Designing a minibinder for a bacterial thioesterase-like protein

The target is a bacterial fluoroacetyl-CoA-specific thioesterase-like domain-containing protein, or possibly one domain of it. Its site offers a strand for backbone pairing, flanked by a helix and several loops.

Target sequence: MEKPTEYTLTWEVTDEMTAKRIGSAGSKILSTPNMVALMEGAALELAKAYLDEGMTTVGAEIHCRHLAPTPVGMKVSATARLRSIERRKMWFDLEVFDEKGKCGEGSHLRIMVTPKGIQDKAGQ

Starting 64-residue minibinder: QNLDELTGAAVEVTFRAIEDGDTVTWELELEVENPAIYPEVKADMEAIAASMAAERAKFEPENQ

All structures and outcomes here are computed predictions, not measurements. Every replacement is in the binder, and each mutant is built on and compared with the baseline, the best design so far.

Problem: Does Arg16 to Trp, in the first strand, make a better, worse or equivalent binder?

Solution: Equivalent, by prediction. Arginine forms a salt bridge with target Glu61, while tryptophan only rests against it. The pose shifts and binder Glu60 leaves target Lys116. The bridge seems dispensable, but the baseline stands.

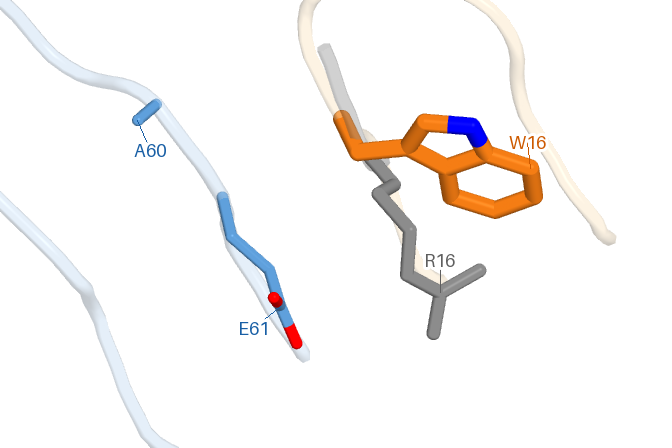
Arg16 to Trp beside target Ala60 and Glu61, with the old side chain gray, the new one orange and target residues blue. The close-ups each come from a single predicted structure, whose polar contacts are dashed; some don't hold up in repeat predictions, and the text doesn't count them.

Problem: Is Leu6 to Asp in the opening loop, with Asp44 to Glu in the helix, affinity-enhancing, affinity-reducing or neutral?

Solution: Neutral in the model, and neither is kept. Position 6 loses its hydrophobic contact with target Ile22, while the longer acid at 44 still pairs with target Arg21. Losses elsewhere, including binder Glu12's bridge to target Arg65, carry no evident net cost.

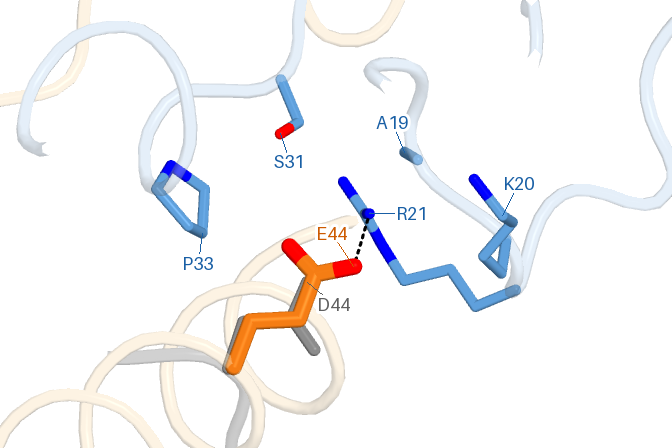
Asp44 to Glu near target Arg21 and Pro33.

Problem: How should Phe59 to Tyr, in the closing loop, rank against the baseline?

Solution: Level in predicted binding, so Phe59 stays. Either ring lies against target Thr56, Val58, Val113 and Pro115, suggesting that this largely nonpolar patch tolerates a hydroxyl without rewarding it.

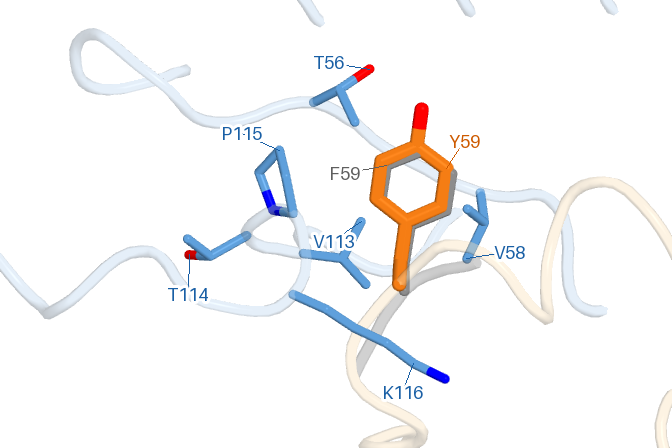
Phe59 to Tyr among target Thr56, Val58, Val113 and Pro115.

Problem: Does Ala10 to Gly, in the first strand, undermine what the baseline does well?

Solution: No, it improves predicted binding and becomes the baseline. Alanine only grazes target His66, whereas glycine makes a backbone hydrogen bond with it. Neighboring binder Ala9 settles against target His66, Ala68 and Pro69, although the binder's helix loses contacts with target Thr32 and Gly59. Glycine's backbone freedom probably lets the strands pair further.

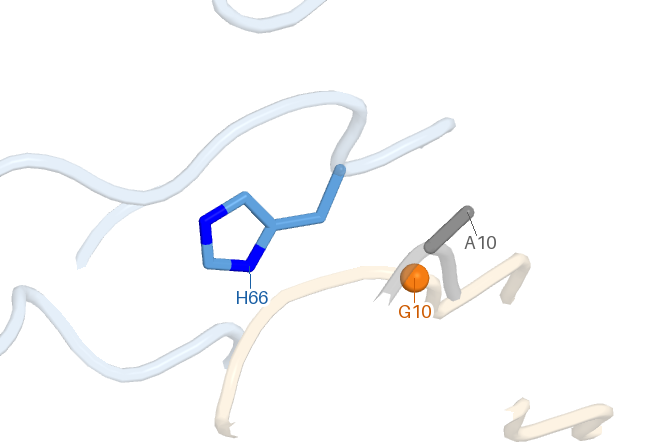
Ala10 to Gly beside target His66.

Problem: What do Val13 to Trp, in the first strand, and Phe59 to Tyr together do to binding?

Solution: Predicted binding is essentially unchanged, and neither is adopted. Tryptophan keeps the backbone bond to target Cys64 but moves its side-chain contact from there to target Val36 and Ile62. Tyrosine covers less of its patch, retaining target Val58 and Val113. A gain may be offsetting a loss.

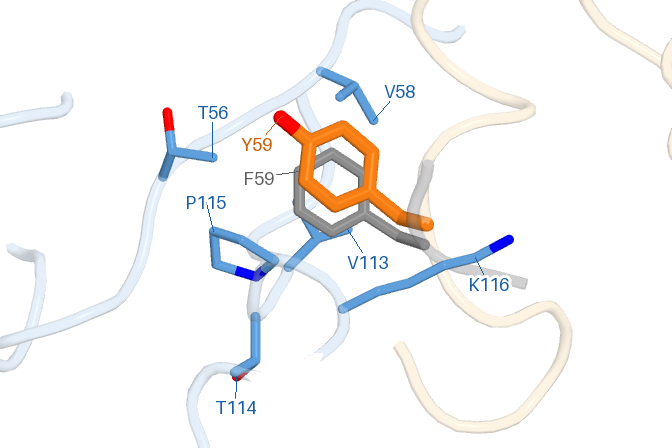
Phe59 to Tyr near target Val58, Val113, Thr114 and Pro115.

Problem: If we change Leu6 to Ala, do we lose affinity?

Solution: No, modelled affinity holds, as does the baseline. By now this loop leucine only brushes target Ile29 and Pro69, so alanine, with no lasting contact, apparently gives up little.

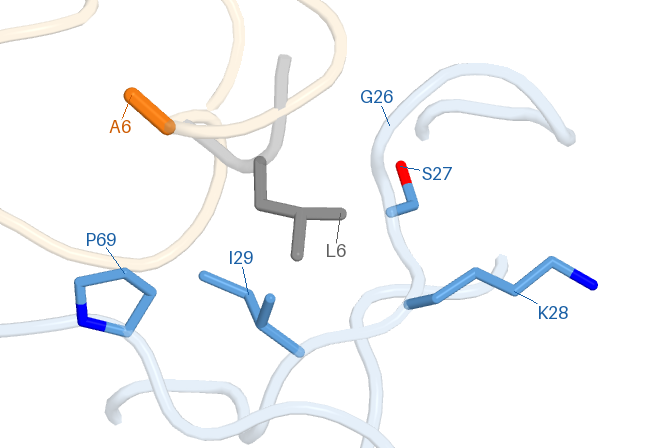
Leu6 to Ala near target Ile29 and Pro69.

Problem: Is a mutant with Arg16 to Asn and, in the helix, Val41 to His better, worse or equivalent?

Solution: Worse, by prediction, and it is dropped. Arg16 had leaned on target Glu61, while Val41 had no stable target partner. The mutant cannot be placed reliably, so contacts do not explain the loss or single out either replacement.

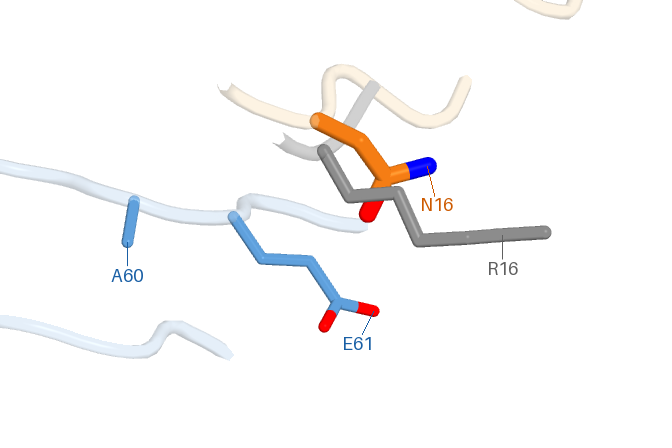
Arg16 to Asn with target Ala60 and Glu61.

Problem: Are the strand replacements Val13 to Glu and Arg16 to His jointly affinity-enhancing, affinity-reducing or neutral?

Solution: Strongly affinity-reducing in the model, so the baseline stays. No trustworthy pose emerges. Valine had sat against target Cys64, in surroundings that also accept tryptophan, so burying a charge there is a plausible cause. The histidine may contribute too.

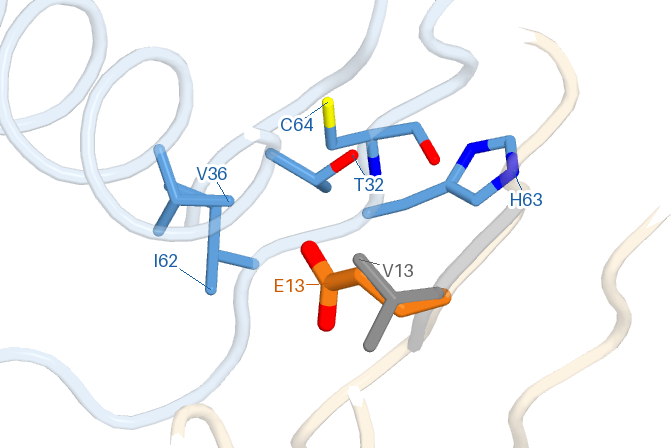
Val13 to Glu with target Val36, Ile62 and Cys64.

Problem: Where does Ala9 to Arg, in the opening loop, rank against the baseline?

Solution: Level, as computed, and Ala9 remains. Arginine loosens alanine's fit against target His66, Ala68 and Pro69. New contacts may compensate, including a backbone hydrogen bond from binder Gly8 to target Ala68.

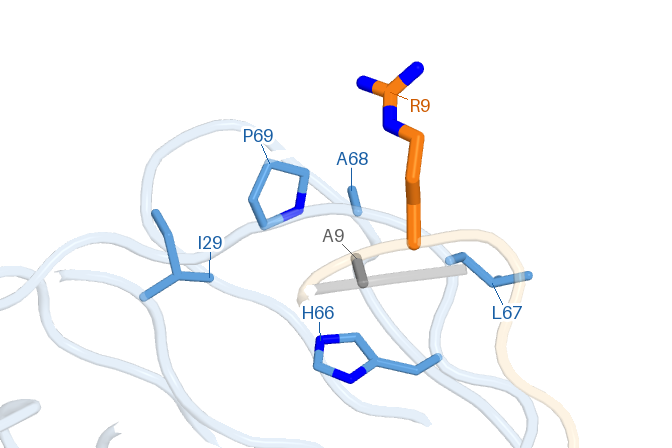
Ala9 to Arg beside target His66, Leu67, Ala68 and Pro69.

Problem: Does Phe15 to Ile, in the first strand, undermine the baseline's strengths?

Solution: No, it builds on them with a large predicted gain and becomes the baseline. Isoleucine keeps both the backbone bond and the side-chain contact with target Ile62, but no longer reaches target Val36. Binder Met52 takes over from Trp26 against target Ala60. The compact, branched side chain may fit better and favor a strand, though contacts alone hardly explain so large a gain.

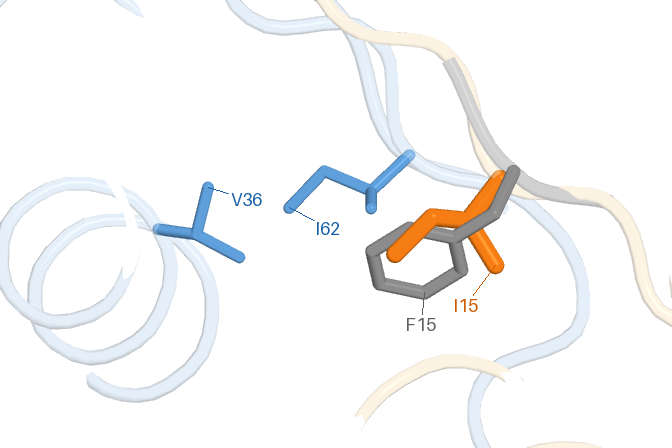
Phe15 to Ile beside target Val36 and Ile62.

Problem: What consequence do Glu40 to Tyr, in the helix, and Asn63 to Asp, in the tail, have for binding?

Solution: Practically none is predicted, and neither is kept. Glutamate spans target Ala19, Lys20 and Arg21, whereas tyrosine engages only Arg21. Position 63 loses faint contacts with target Arg88 and Thr114. A regained salt bridge between binder Asp44 and target Arg21 may balance this.

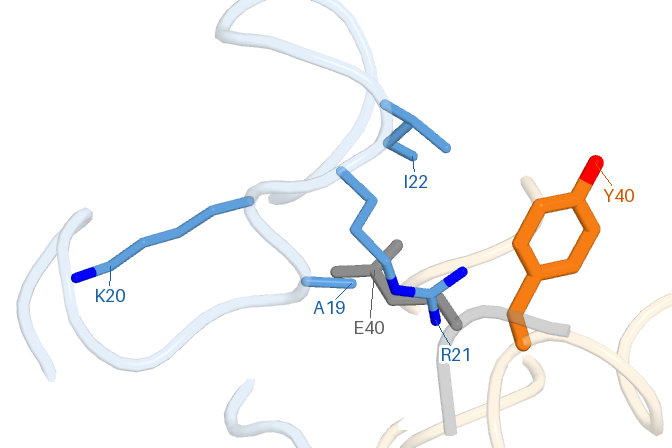
Glu40 to Tyr near target Ala19, Lys20, Arg21 and Ile22.

Problem: If we change Gly8 to Asp in the opening loop and Arg56 to Tyr in the helix, do we lose affinity?

Solution: No, predicted affinity rises, and both enter the baseline. Glycine offered only a backbone hydrogen bond to target Thr32. Aspartate bonds to that residue's backbone, nestles against target Ser31 and Thr32, and pairs its charge with target Arg21. Tyrosine lays its ring on target Val58 and Ala60, where arginine made only glancing contact nearby. Either replacement, or both, could account for the gain.

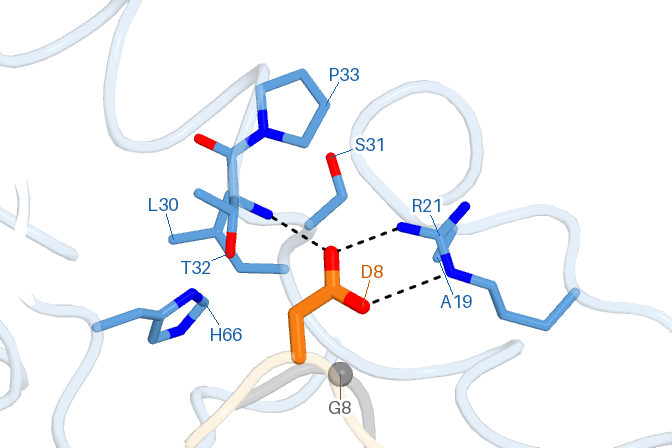
Gly8 to Asp among target Arg21, Ser31 and Thr32.

Problem: Does Ile15 to Glu give a better, worse or equivalent binder?

Solution: A far worse one, by prediction, so Ile15 stays. The backbone bond to target Ile62 survives, but the side-chain packing disappears. A carboxylate is probably a poor match for this hydrophobic neighbor.

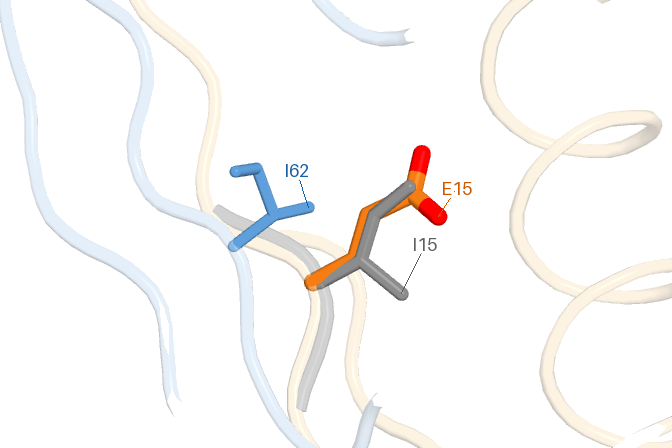
Ile15 to Glu beside target Ile62.

Problem: Is Glu62 to Arg, in the binder's tail, affinity-enhancing, affinity-reducing or neutral?

Solution: Neutral in the model, leaving the baseline in place. Glutamate scarcely reaches target Arg88, and arginine finds no steady partner, so charge here seems unimportant. Binder Pro61 picks up contacts with target Val58, Arg88 and Ile111 without evident benefit.

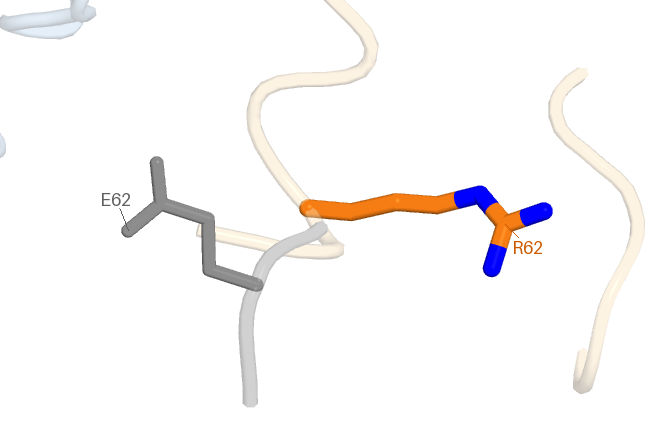
Glu62 to Arg, with the old binder overlaid on the new pose and no target residue near enough to draw.

Problem: How does Thr7 to Tyr, in the opening loop, rank against the baseline?

Solution: Level in predicted binding, so Thr7 remains. Both side chains rest on target Ile29 and Pro69, and the larger ring finds no additional partner.

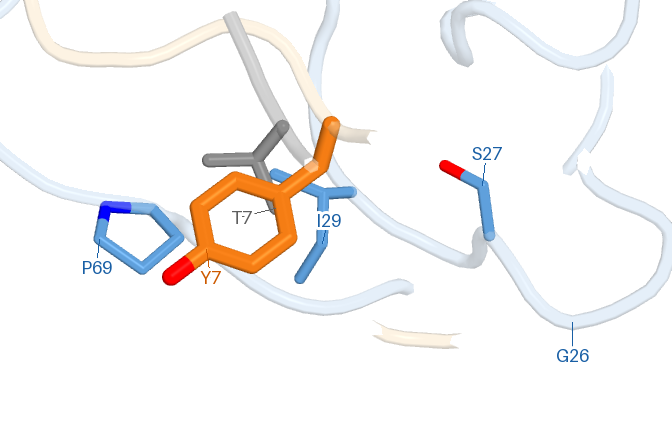
Thr7 to Tyr near target Ile29 and Pro69.

Problem: Does Tyr56 to Trp undermine what the baseline does well?

Solution: No, it is predicted to keep pace, though it is not adopted. Tryptophan covers the same target Val58 and Ala60 and adds a hydrogen bond to the backbone of target Gly59. Either aromatic ring seems sufficient.

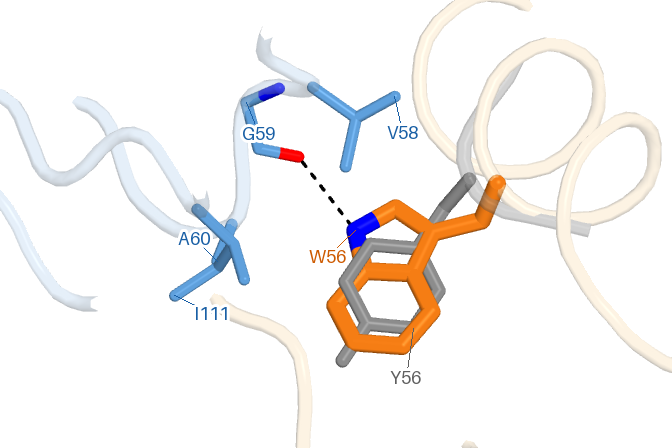
Tyr56 to Trp beside target Val58, Gly59 and Ala60.

Problem: What does Ile15 to Ala do to binding?

Solution: Predicted binding becomes far weaker, and the mutant is dropped. Like glutamate, alanine keeps the backbone bond to target Ile62 but loses the packing. Since alanine is uncharged, missing hydrophobic bulk is the likely common cause.

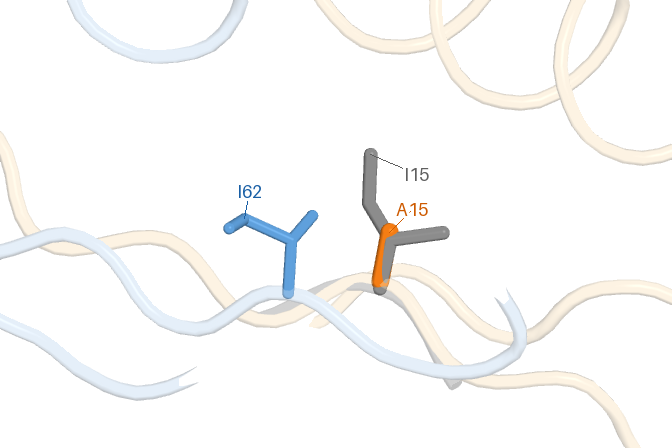
Ile15 to Ala beside target Ile62.

The best design of the series carries Gly8 to Asp, Ala10 to Gly, Phe15 to Ile and Arg56 to Tyr. It ranks far above the start in predicted binding, with a confidently modelled interface.

Final sequence: QNLDELTDAGVEVTIRAIEDGDTVTWELELEVENPAIYPEVKADMEAIAASMAAEYAKFEPENQ

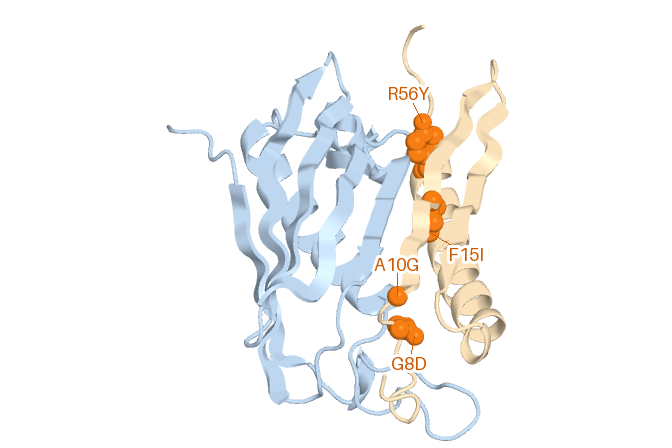
The whole final complex, with the target pale blue, the binder pale orange and side chains that differ from the start as orange spheres.

The predictions favor a binder whose strand, from positions 10 to 17, pairs with the backbone of target Ala60, Ile62, Cys64 and His66. Glycine suits position 10. The sharpest preference is for a medium-sized, branched hydrophobic side chain at 15, against target Ile62: isoleucine far outranks phenylalanine, alanine and glutamate.

Around that strand, they favor an acid at binder position 8, facing target Arg21, together with an aromatic ring at 56, over target Val58 and Ala60. The binder's helix also covers target Arg21 and Pro33, and its Phe59 lies on the patch around target Val113. Avoid shrinking or charging position 15, and be wary of pairing Glu13 with His16, or Asn16 with His41, in the binder. The loop replacements tried at binder positions 6, 7, 9, 62 and 63 bring little predicted change.